A threonine lodged between a proline and a glycine, in a loop of the target, was the most distinctive residue of this site. The target was a bacterial phospholipid-binding protein of the PBP family, and the binder an antibody Fv. All structures and effects on binding were computed, not measured, and could be mistaken.

Target sequence: MLISSNGITNGKIEDCFGGRGKDFNENGVSTYSLPVTITDVPTGTVSFALVLEDKDAYPVTGGFTWIHWLAANITRTELAENESQTAHDFIQGCNSWTSIQGNNQSKELSCFYGGMAPPDQAHIYELHVYALDHLLELQTGFFLNELFRAMDGHILAQASLKGTYEKI

Starting antibody: VH: QVQLQQSGPELVRPGASVKMSCKASGYTFTSYSMHWVKQRPGQALEWIGMIRPRSGETTLNQKFRGKATLNVDKSSNTAYMQLSSLTSEDSAVYYCAREDLRLDYWGQGTTLTVSS VL: DIQMTQSPASLSASVGETVTITCRASENIRKSLTWYQQKQGKSPQLLVYNADSLAEGVPSRFSGSGSGTQFSLKINSLQPEDFGGYFCQHFDIGLATFGGGTKLEVK

Predicted structure:
Amino acid sequence: MLISSNGITNGKIEDCFGGRGKDFNENGVSTYSLPVTITDVPTGTVSFALVLEDKDAYPVTGGFTWIHWLAANITRTELAENESQTAHDFIQGCNSWTSIQGNNQSKELSCFYGGMAPPDQAHIYELHVYALDHLLELQTGFFLNELFRAMDGHILAQASLKGTYEKI
Amino acid sequence: QVQLQQSGPELVRPGASVKMSCKASGYTFTSYSMHWVKQRPGQALEWIGMIRPRSGETTLNQKFRGKATLNVDKSSNTAYMQLSSLTSEDSAVYYCAREDLRLDYWGQGTTLTVSS
Amino acid sequence: DIQMTQSPASLSASVGETVTITCRASENIRKSLTWYQQKQGKSPQLLVYNADSLAEGVPSRFSGSGSGTQFSLKINSLQPEDFGGYFCQHFDIGLATFGGGTKLEVK
């Protein structure tokens, strides 16, 4: 299984997908989600889940990765730009802006893609995609732990894509 | 815009071999598996097998092992199926179909008639 | 291997009637069932996937249901263009299996 994104050119995430873009929610979090294309999918795949995370946030957060996007029950192999805000055919989980370190932002604003915003230096962001043999029994607003428990025993393949985003 | 254009009708004698084609357009050929399906007149669909164009890896229904051989030509975006040792039981319409989580696009079919 | 048993094999109905076609799996396949429509002399076309999701452009008079081993395709208020063949299908890892088909004929 392979994943790609037209939002990542030569390993660099384009400005519009993060804090140097122009699409923000009312709390100043970037909202314009990356496009995703999934190819060479295992036969028997019913759905996908994705996790976008920033492990380079660890020094800033004091030991935590930053979750930028959780999505599940995706039943197609292509997501266009900004589908976090515009699509209605998959479910989304909470990003890390719901945390104390994210100022306890509401699930109404934080169950979507939150764009790249490295405060100290360029960070490497990781998009993980999981091919699953069924639809997950989850509701909008799920957390990362609930996603992994629901996926356990049902992952047919996984793939990862990395991209850098410069300090804002 | 996704199109699967299959080769024309074939009339062959028993014991011969035939090679039919499925030309893909409107998508990245190497990114999706191609399936082959048999349908005798008035009968059910029967899965023959599939090929992954990027690797050339094939999976066949046990019933078609030794009967069907699947290949691709990546430069022409074309999948091929060869059927060998033909009998009247091989007289059918043969479809190619693209896998994108399900068989979302099908060719128009190739009619094979095996007649003595 | 998983077997798909489809019934009835043929069905006669009039325009405006409601019909139901069934498909049984030999094992629990959850919702991994696809329905195809094949009009006479044509190739199959995707109709329903994941047991109950309509493919793009499919009229709302079609509906799929079921989970586990029992699945149904329902066609409300039959139209003249709905007559033809219907097939269920399941993907297992490395395999595809079709049901025996249902021929829907005008009465």

Numbering runs sequentially along each chain. Antibody residues are marked heavy or light, and all others belong to the target.

At the start, that threonine, Thr43, met heavy Glu99 and light Phe91. Heavy Leu101 lay against Thr45, Phe48, Thr75, Arg76 and Thr77, while heavy Arg54 formed a salt bridge with Asp40. Each mutant was built on and compared with the reference, the best design so far.

## Mutant 1

Tyrosine in place of heavy Arg54, serine in place of heavy Glu99 and alanine in place of light Phe91 were together predicted to be neutral. The antibody adopted a different pose. The salt bridge and both side chains' contacts with Thr43 disappeared, while heavy Tyr54 rested on Glu26 and Leu109 and heavy Ser99 hydrogen-bonded to Glu108. The tie therefore said little about the original site, and the reference stayed.

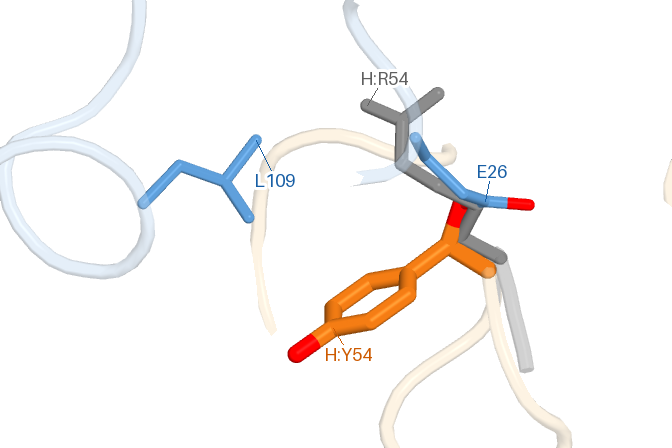
Tyrosine (orange) in place of heavy Arg54 (gray, overlaid on the new pose), with target Glu26 and Leu109 (blue). These views use one predicted model apiece and draw its polar contacts as dashes; the description keeps to bonds found in a majority of the models.

## Mutant 2

With asparagine in place of heavy Arg52, threonine in place of heavy Leu101 and arginine in place of light Gly94, affinity was expected to fall sharply. No reliable pose emerged. Heavy Arg52 had hydrogen-bonded to the Val41 backbone, which the shorter asparagine might not reach, and threonine offered less nonpolar surface than leucine.

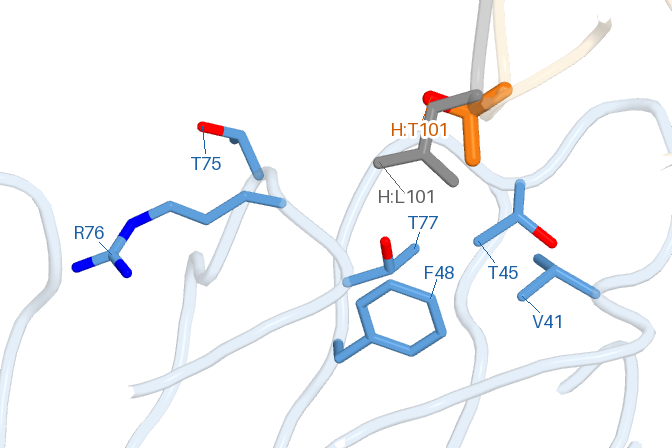
Threonine in place of heavy Leu101, overlaid on the reference pose near Thr45, Phe48 and Thr77.

## Mutant 3

Arginine in place of heavy Ser31, tyrosine in place of heavy Glu99 and arginine in place of light Phe91 came out far behind in the prediction. The binding position became uncertain. Heavy Ser31 had sat against Thr39, with a backbone hydrogen bond to Asp40, and the other two had met Thr43. Crowding or buried charge could explain the loss, but no single mutation could be blamed.

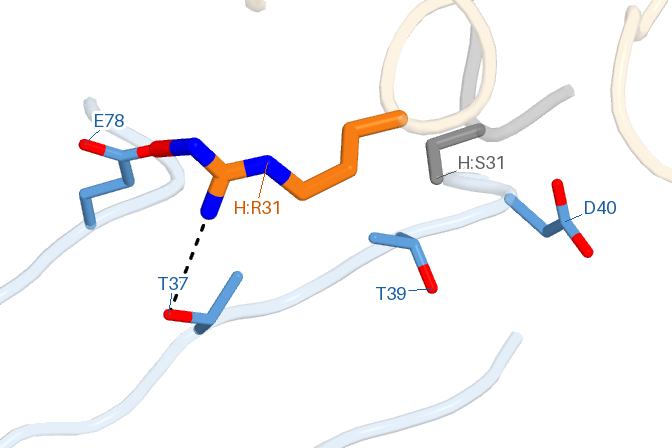
Arginine in place of heavy Ser31, with Thr39, Asp40 and Glu78.

## Mutant 4

On the light chain, asparagine in place of Arg30, phenylalanine in place of Tyr49 and serine in place of Gly94 were predicted to be beneficial. Light Asn30 still packed against His134 but lacked the arginine's hydrogen bond. Light Phe49, like the tyrosine, only grazed Thr75, and light Ser94 made no lasting contact. The contacts did not explain the gain, but this mutant became the reference.

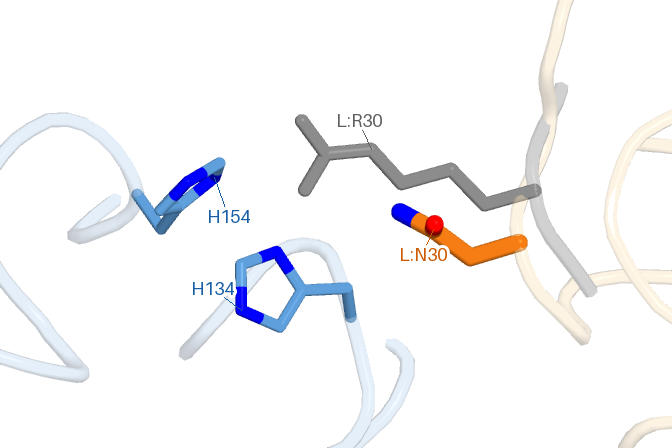
Asparagine in place of light Arg30, with His134 and His154.

## Mutant 5

The heavy chain received arginine in place of Ser31, phenylalanine in place of Glu99 and histidine in place of Asp100, a combination expected to reduce affinity greatly. The model could not place the antibody with confidence. Both acidic side chains had hydrogen-bonded to threonines, heavy Glu99 to Thr43 and heavy Asp100 to Thr77. Phenylalanine could not supply such a bond, and histidine may have fitted poorly.

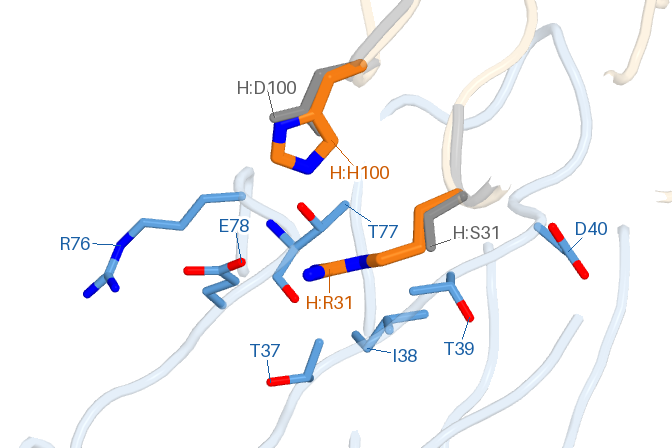
Arginine in place of heavy Ser31 and histidine in place of heavy Asp100, overlaid on the reference pose near Thr39, Asp40 and Thr77.

## Mutant 6

Methionine in place of heavy Leu101 and threonine in place of light Phe91 were predicted to be strongly deleterious. Again no dependable pose was found. Methionine kept the hydrophobic character but lacked leucine's branch, and threonine offered Thr43 much less surface than a ring. Shape probably mattered at one or both positions.

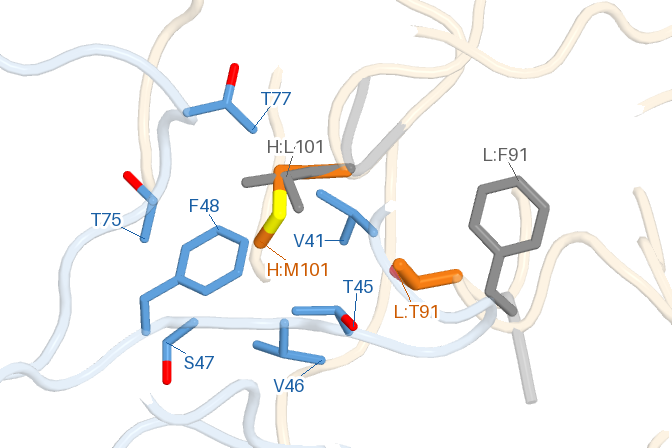
Methionine in place of heavy Leu101 and threonine in place of light Phe91, with Thr45, Phe48 and Thr75.

## Mutant 7

The prediction put arginine in place of heavy Ser31, phenylalanine in place of heavy Arg52 and arginine in place of light Phe91 far behind. The complex had no well-defined arrangement. Heavy Arg52 had only brushed the loop from Asp40 to Thr43 in this reference. Suspicion fell more on the new arginines, beside Thr39 and Thr43, which had also appeared together in mutant 3.

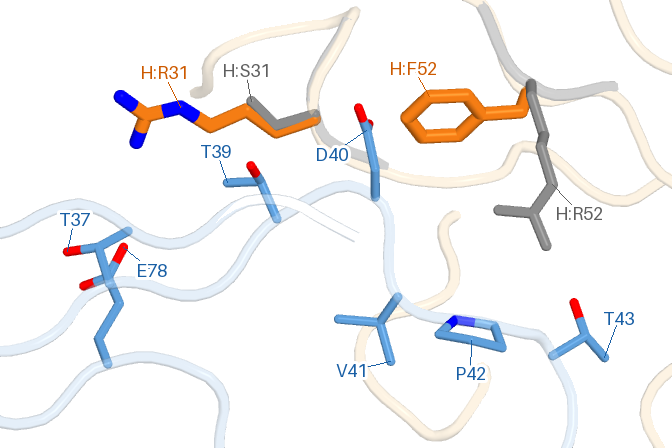
Arginine in place of heavy Ser31 and phenylalanine in place of heavy Arg52, overlaid on the reference pose near Thr39, Asp40 and Pro42.

## Mutant 8

Tyrosine in place of heavy Arg54, arginine in place of light Asn30 and methionine in place of light Phe91 were expected to reduce affinity. Light Met91 still packed on Thr43, and light Arg30 regained its hydrogen bond to His134. Heavy Tyr54, however, lost steady contact with the target. Heavy Arg52 took over the salt bridge to Asp40, apparently without making up the difference.

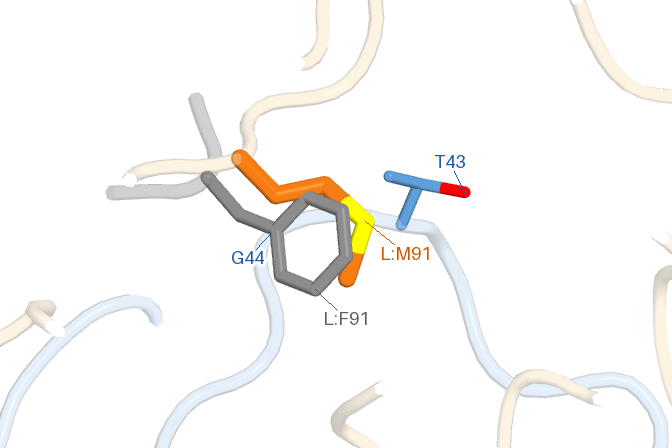
Methionine in place of light Phe91, with Thr43 and Gly44.

## Mutant 9

Alanine in place of heavy Leu101, arginine in place of light Asn30 and tyrosine in place of light Phe49 were predicted to be highly deleterious. The pose could no longer be trusted. Both light mutations restored residues with which the starting antibody had docked, so alanine was the likeliest cause: its methyl group could hardly cover the patch around Phe48.

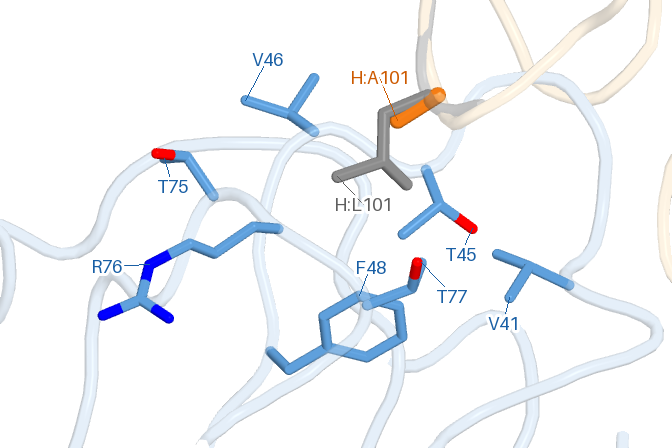
Alanine in place of heavy Leu101, overlaid on the reference pose near Thr45, Phe48 and Thr75.

## Mutant 10

Glycine in place of heavy Asp100, tryptophan in place of heavy Leu101 and proline in place of light Ile93 came out far behind in the prediction. No convincing complex formed. Glycine removed the side chain that bonded to Thr77, tryptophan may have overfilled the leucine's space, and proline could have distorted the light loop near Thr43.

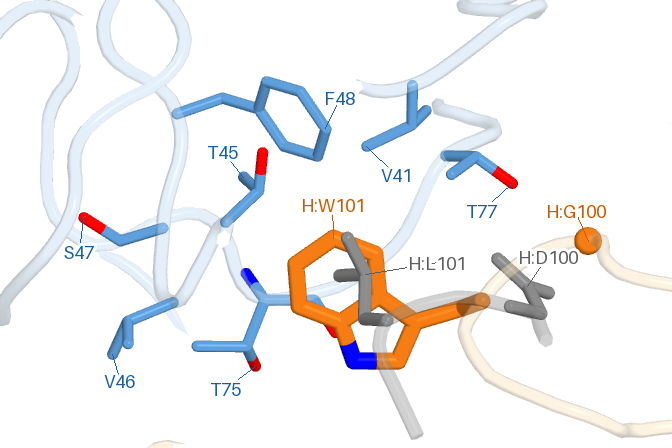
Glycine in place of heavy Asp100 and tryptophan in place of heavy Leu101, with Thr45, Phe48 and Thr77.

## Mutant 11

Tyrosine in place of heavy Glu99, valine in place of light Asn50 and leucine in place of light Ile93 were expected to enhance affinity greatly. Heavy Tyr99 kept the packing on Thr43 and traded the glutamate's hydrogen bond for bonds to the Pro42 and Gly44 backbone. Unlike a carboxylate, its hydroxyl could donate to backbone carbonyls.

Light Val50 packed against Thr75, which the asparagine had only skimmed. Light Leu93 reached Leu156 and bonded to Thr43 through its own backbone. Elsewhere, heavy Arg54 gained contact with Leu2, heavy Leu101 with Val41, and light Asn30 with the Leu135 backbone.

All three mutations entered the reference and shared the credit. The same tyrosine had been in mutant 3, suggesting that its companions had caused that loss.

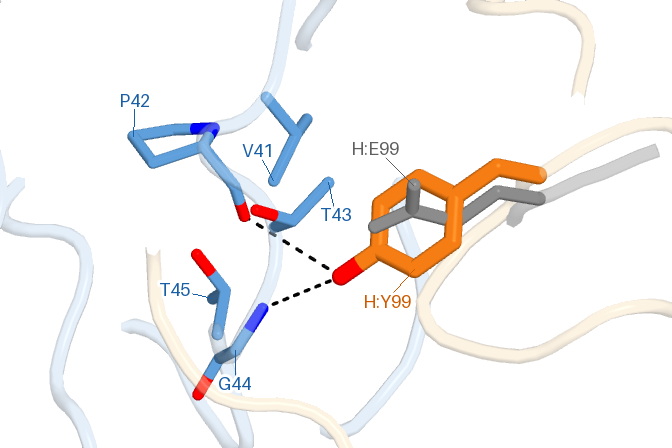
Tyrosine in place of heavy Glu99, with Pro42, Thr43 and Gly44.

## Mutant 12

Phenylalanine in place of heavy His35, leucine in place of heavy Arg54 and asparagine in place of light Asp92 were predicted to be deleterious. Heavy Phe35 added packing on Thr43, but heavy Leu54 lost Leu2 and Asp40, and light Asn92 lost the backbone bond to Thr43. Heavy Arg52 again paired with Asp40, giving up its bond to Val41, and light Leu93 left Leu156. These losses seemingly outweighed the added ring.

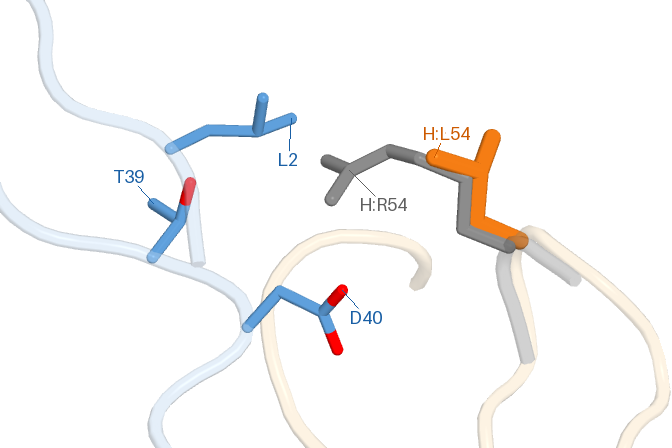
Leucine in place of heavy Arg54, with Leu2, Thr39 and Asp40.

## Mutant 13

Histidine in place of heavy Ser31 and glutamine in place of light Leu93 came out ahead in the prediction. They kept the packing on Thr39 and Leu156, respectively, although each lost a backbone hydrogen bond. The gain may have been indirect, since new hydrogen bonds joined heavy Tyr32 to Glu78 and heavy Arg54 to Thr39. Both mutations were carried forward.

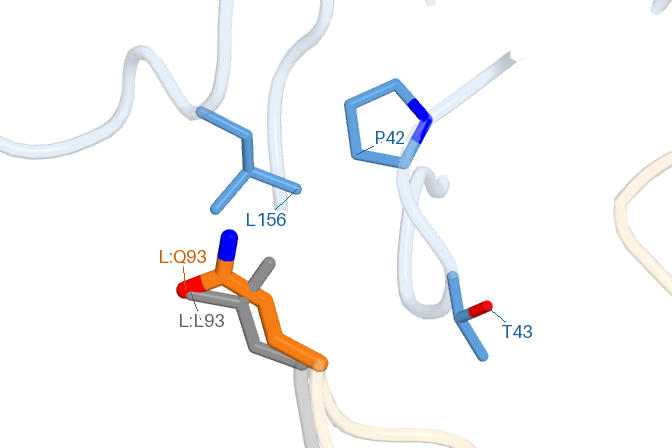
Glutamine in place of light Leu93, with Thr43 and Leu156.

## Mutant 14

Aspartate in place of light Lys31 and glycine in place of light Phe49 were expected to reduce affinity. Light Asp31 kept the packing on Leu135 and bonded to its backbone as light Asn30 let go. Light Gly49 lost the faint touch on Thr75. The light chain gained contacts with Val46 and Thr43, but heavy Arg54 no longer packed on Asp40, nor heavy Leu101 on Arg76. Removing the framework ring may have unsettled the neighboring loops.

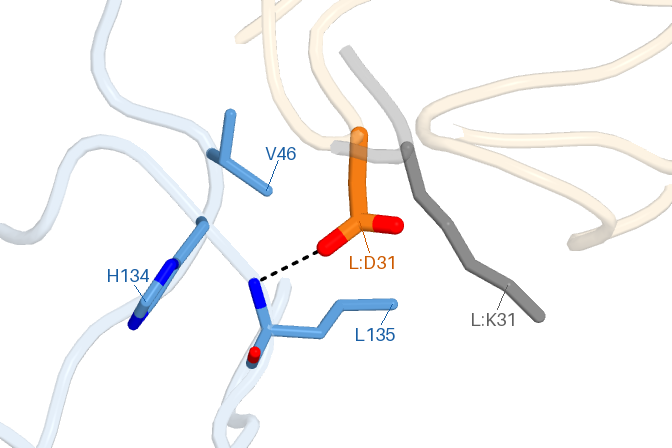
Aspartate in place of light Lys31, with Val46, His134 and Leu135.

## Mutant 15

Valine in place of heavy Tyr99, serine in place of heavy Leu101 and tryptophan in place of light Asp92 were predicted to be severely deleterious. The antibody found no settled position. Valine lacked the hydroxyl that had reached Gly44, serine was small and polar for the Phe48 patch, and tryptophan may have crowded Thr43.

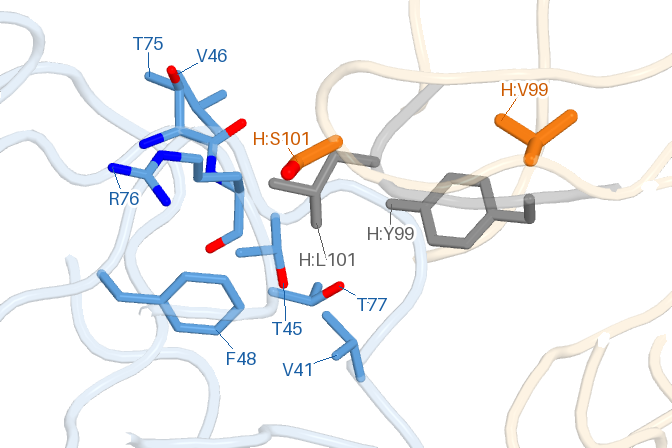
Valine in place of heavy Tyr99 and serine in place of heavy Leu101, overlaid on the reference pose near Val41, Thr45 and Phe48.

## The design and its target

Mutant 13 was the best overall, far ahead of the start in the prediction and with a confidently modelled interface. It carried heavy His31 and Tyr99, and light Asn30, Phe49, Val50, Gln93 and Ser94.

Final antibody: VH: QVQLQQSGPELVRPGASVKMSCKASGYTFTHYSMHWVKQRPGQALEWIGMIRPRSGETTLNQKFRGKATLNVDKSSNTAYMQLSSLTSEDSAVYYCARYDLRLDYWGQGTTLTVSS VL: DIQMTQSPASLSASVGETVTITCRASENINKSLTWYQQKQGKSPQLLVFVADSLAEGVPSRFSGSGSGTQFSLKINSLQPEDFGGYFCQHFDQSLATFGGGTKLEVK

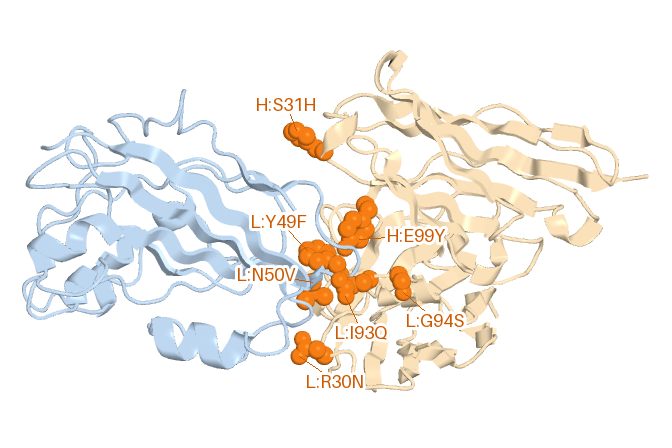
The final complex, with the target pale blue, the antibody pale orange and the mutated side chains as orange spheres.

Because mutations always came in groups, preferences at single positions remained inferences. The predictions favored leucine at heavy 101 against the Phe48 patch, where every mutant with a replacement, whether smaller, larger or similar, lost a reliable pose. Around Thr43 they favored aromatic packing from light Phe91 and heavy Tyr99, whose hydroxyl could also bond to the loop backbone.

Polar anchors flanked this core: heavy Arg54 for Asp40, heavy Arg52 for the Val41 backbone, heavy Asp100 for Thr77 and heavy Arg102 for the Thr75 backbone. At the rim, the favored design set heavy His31 against Thr39, light Asn30 against His134, light Val50 against Thr75 and light Gln93 against Leu156. The predictions argued against arginine at heavy 31 or light 91, giving up the positive charge at heavy 54, and pairing light Asp31 with glycine at light 49.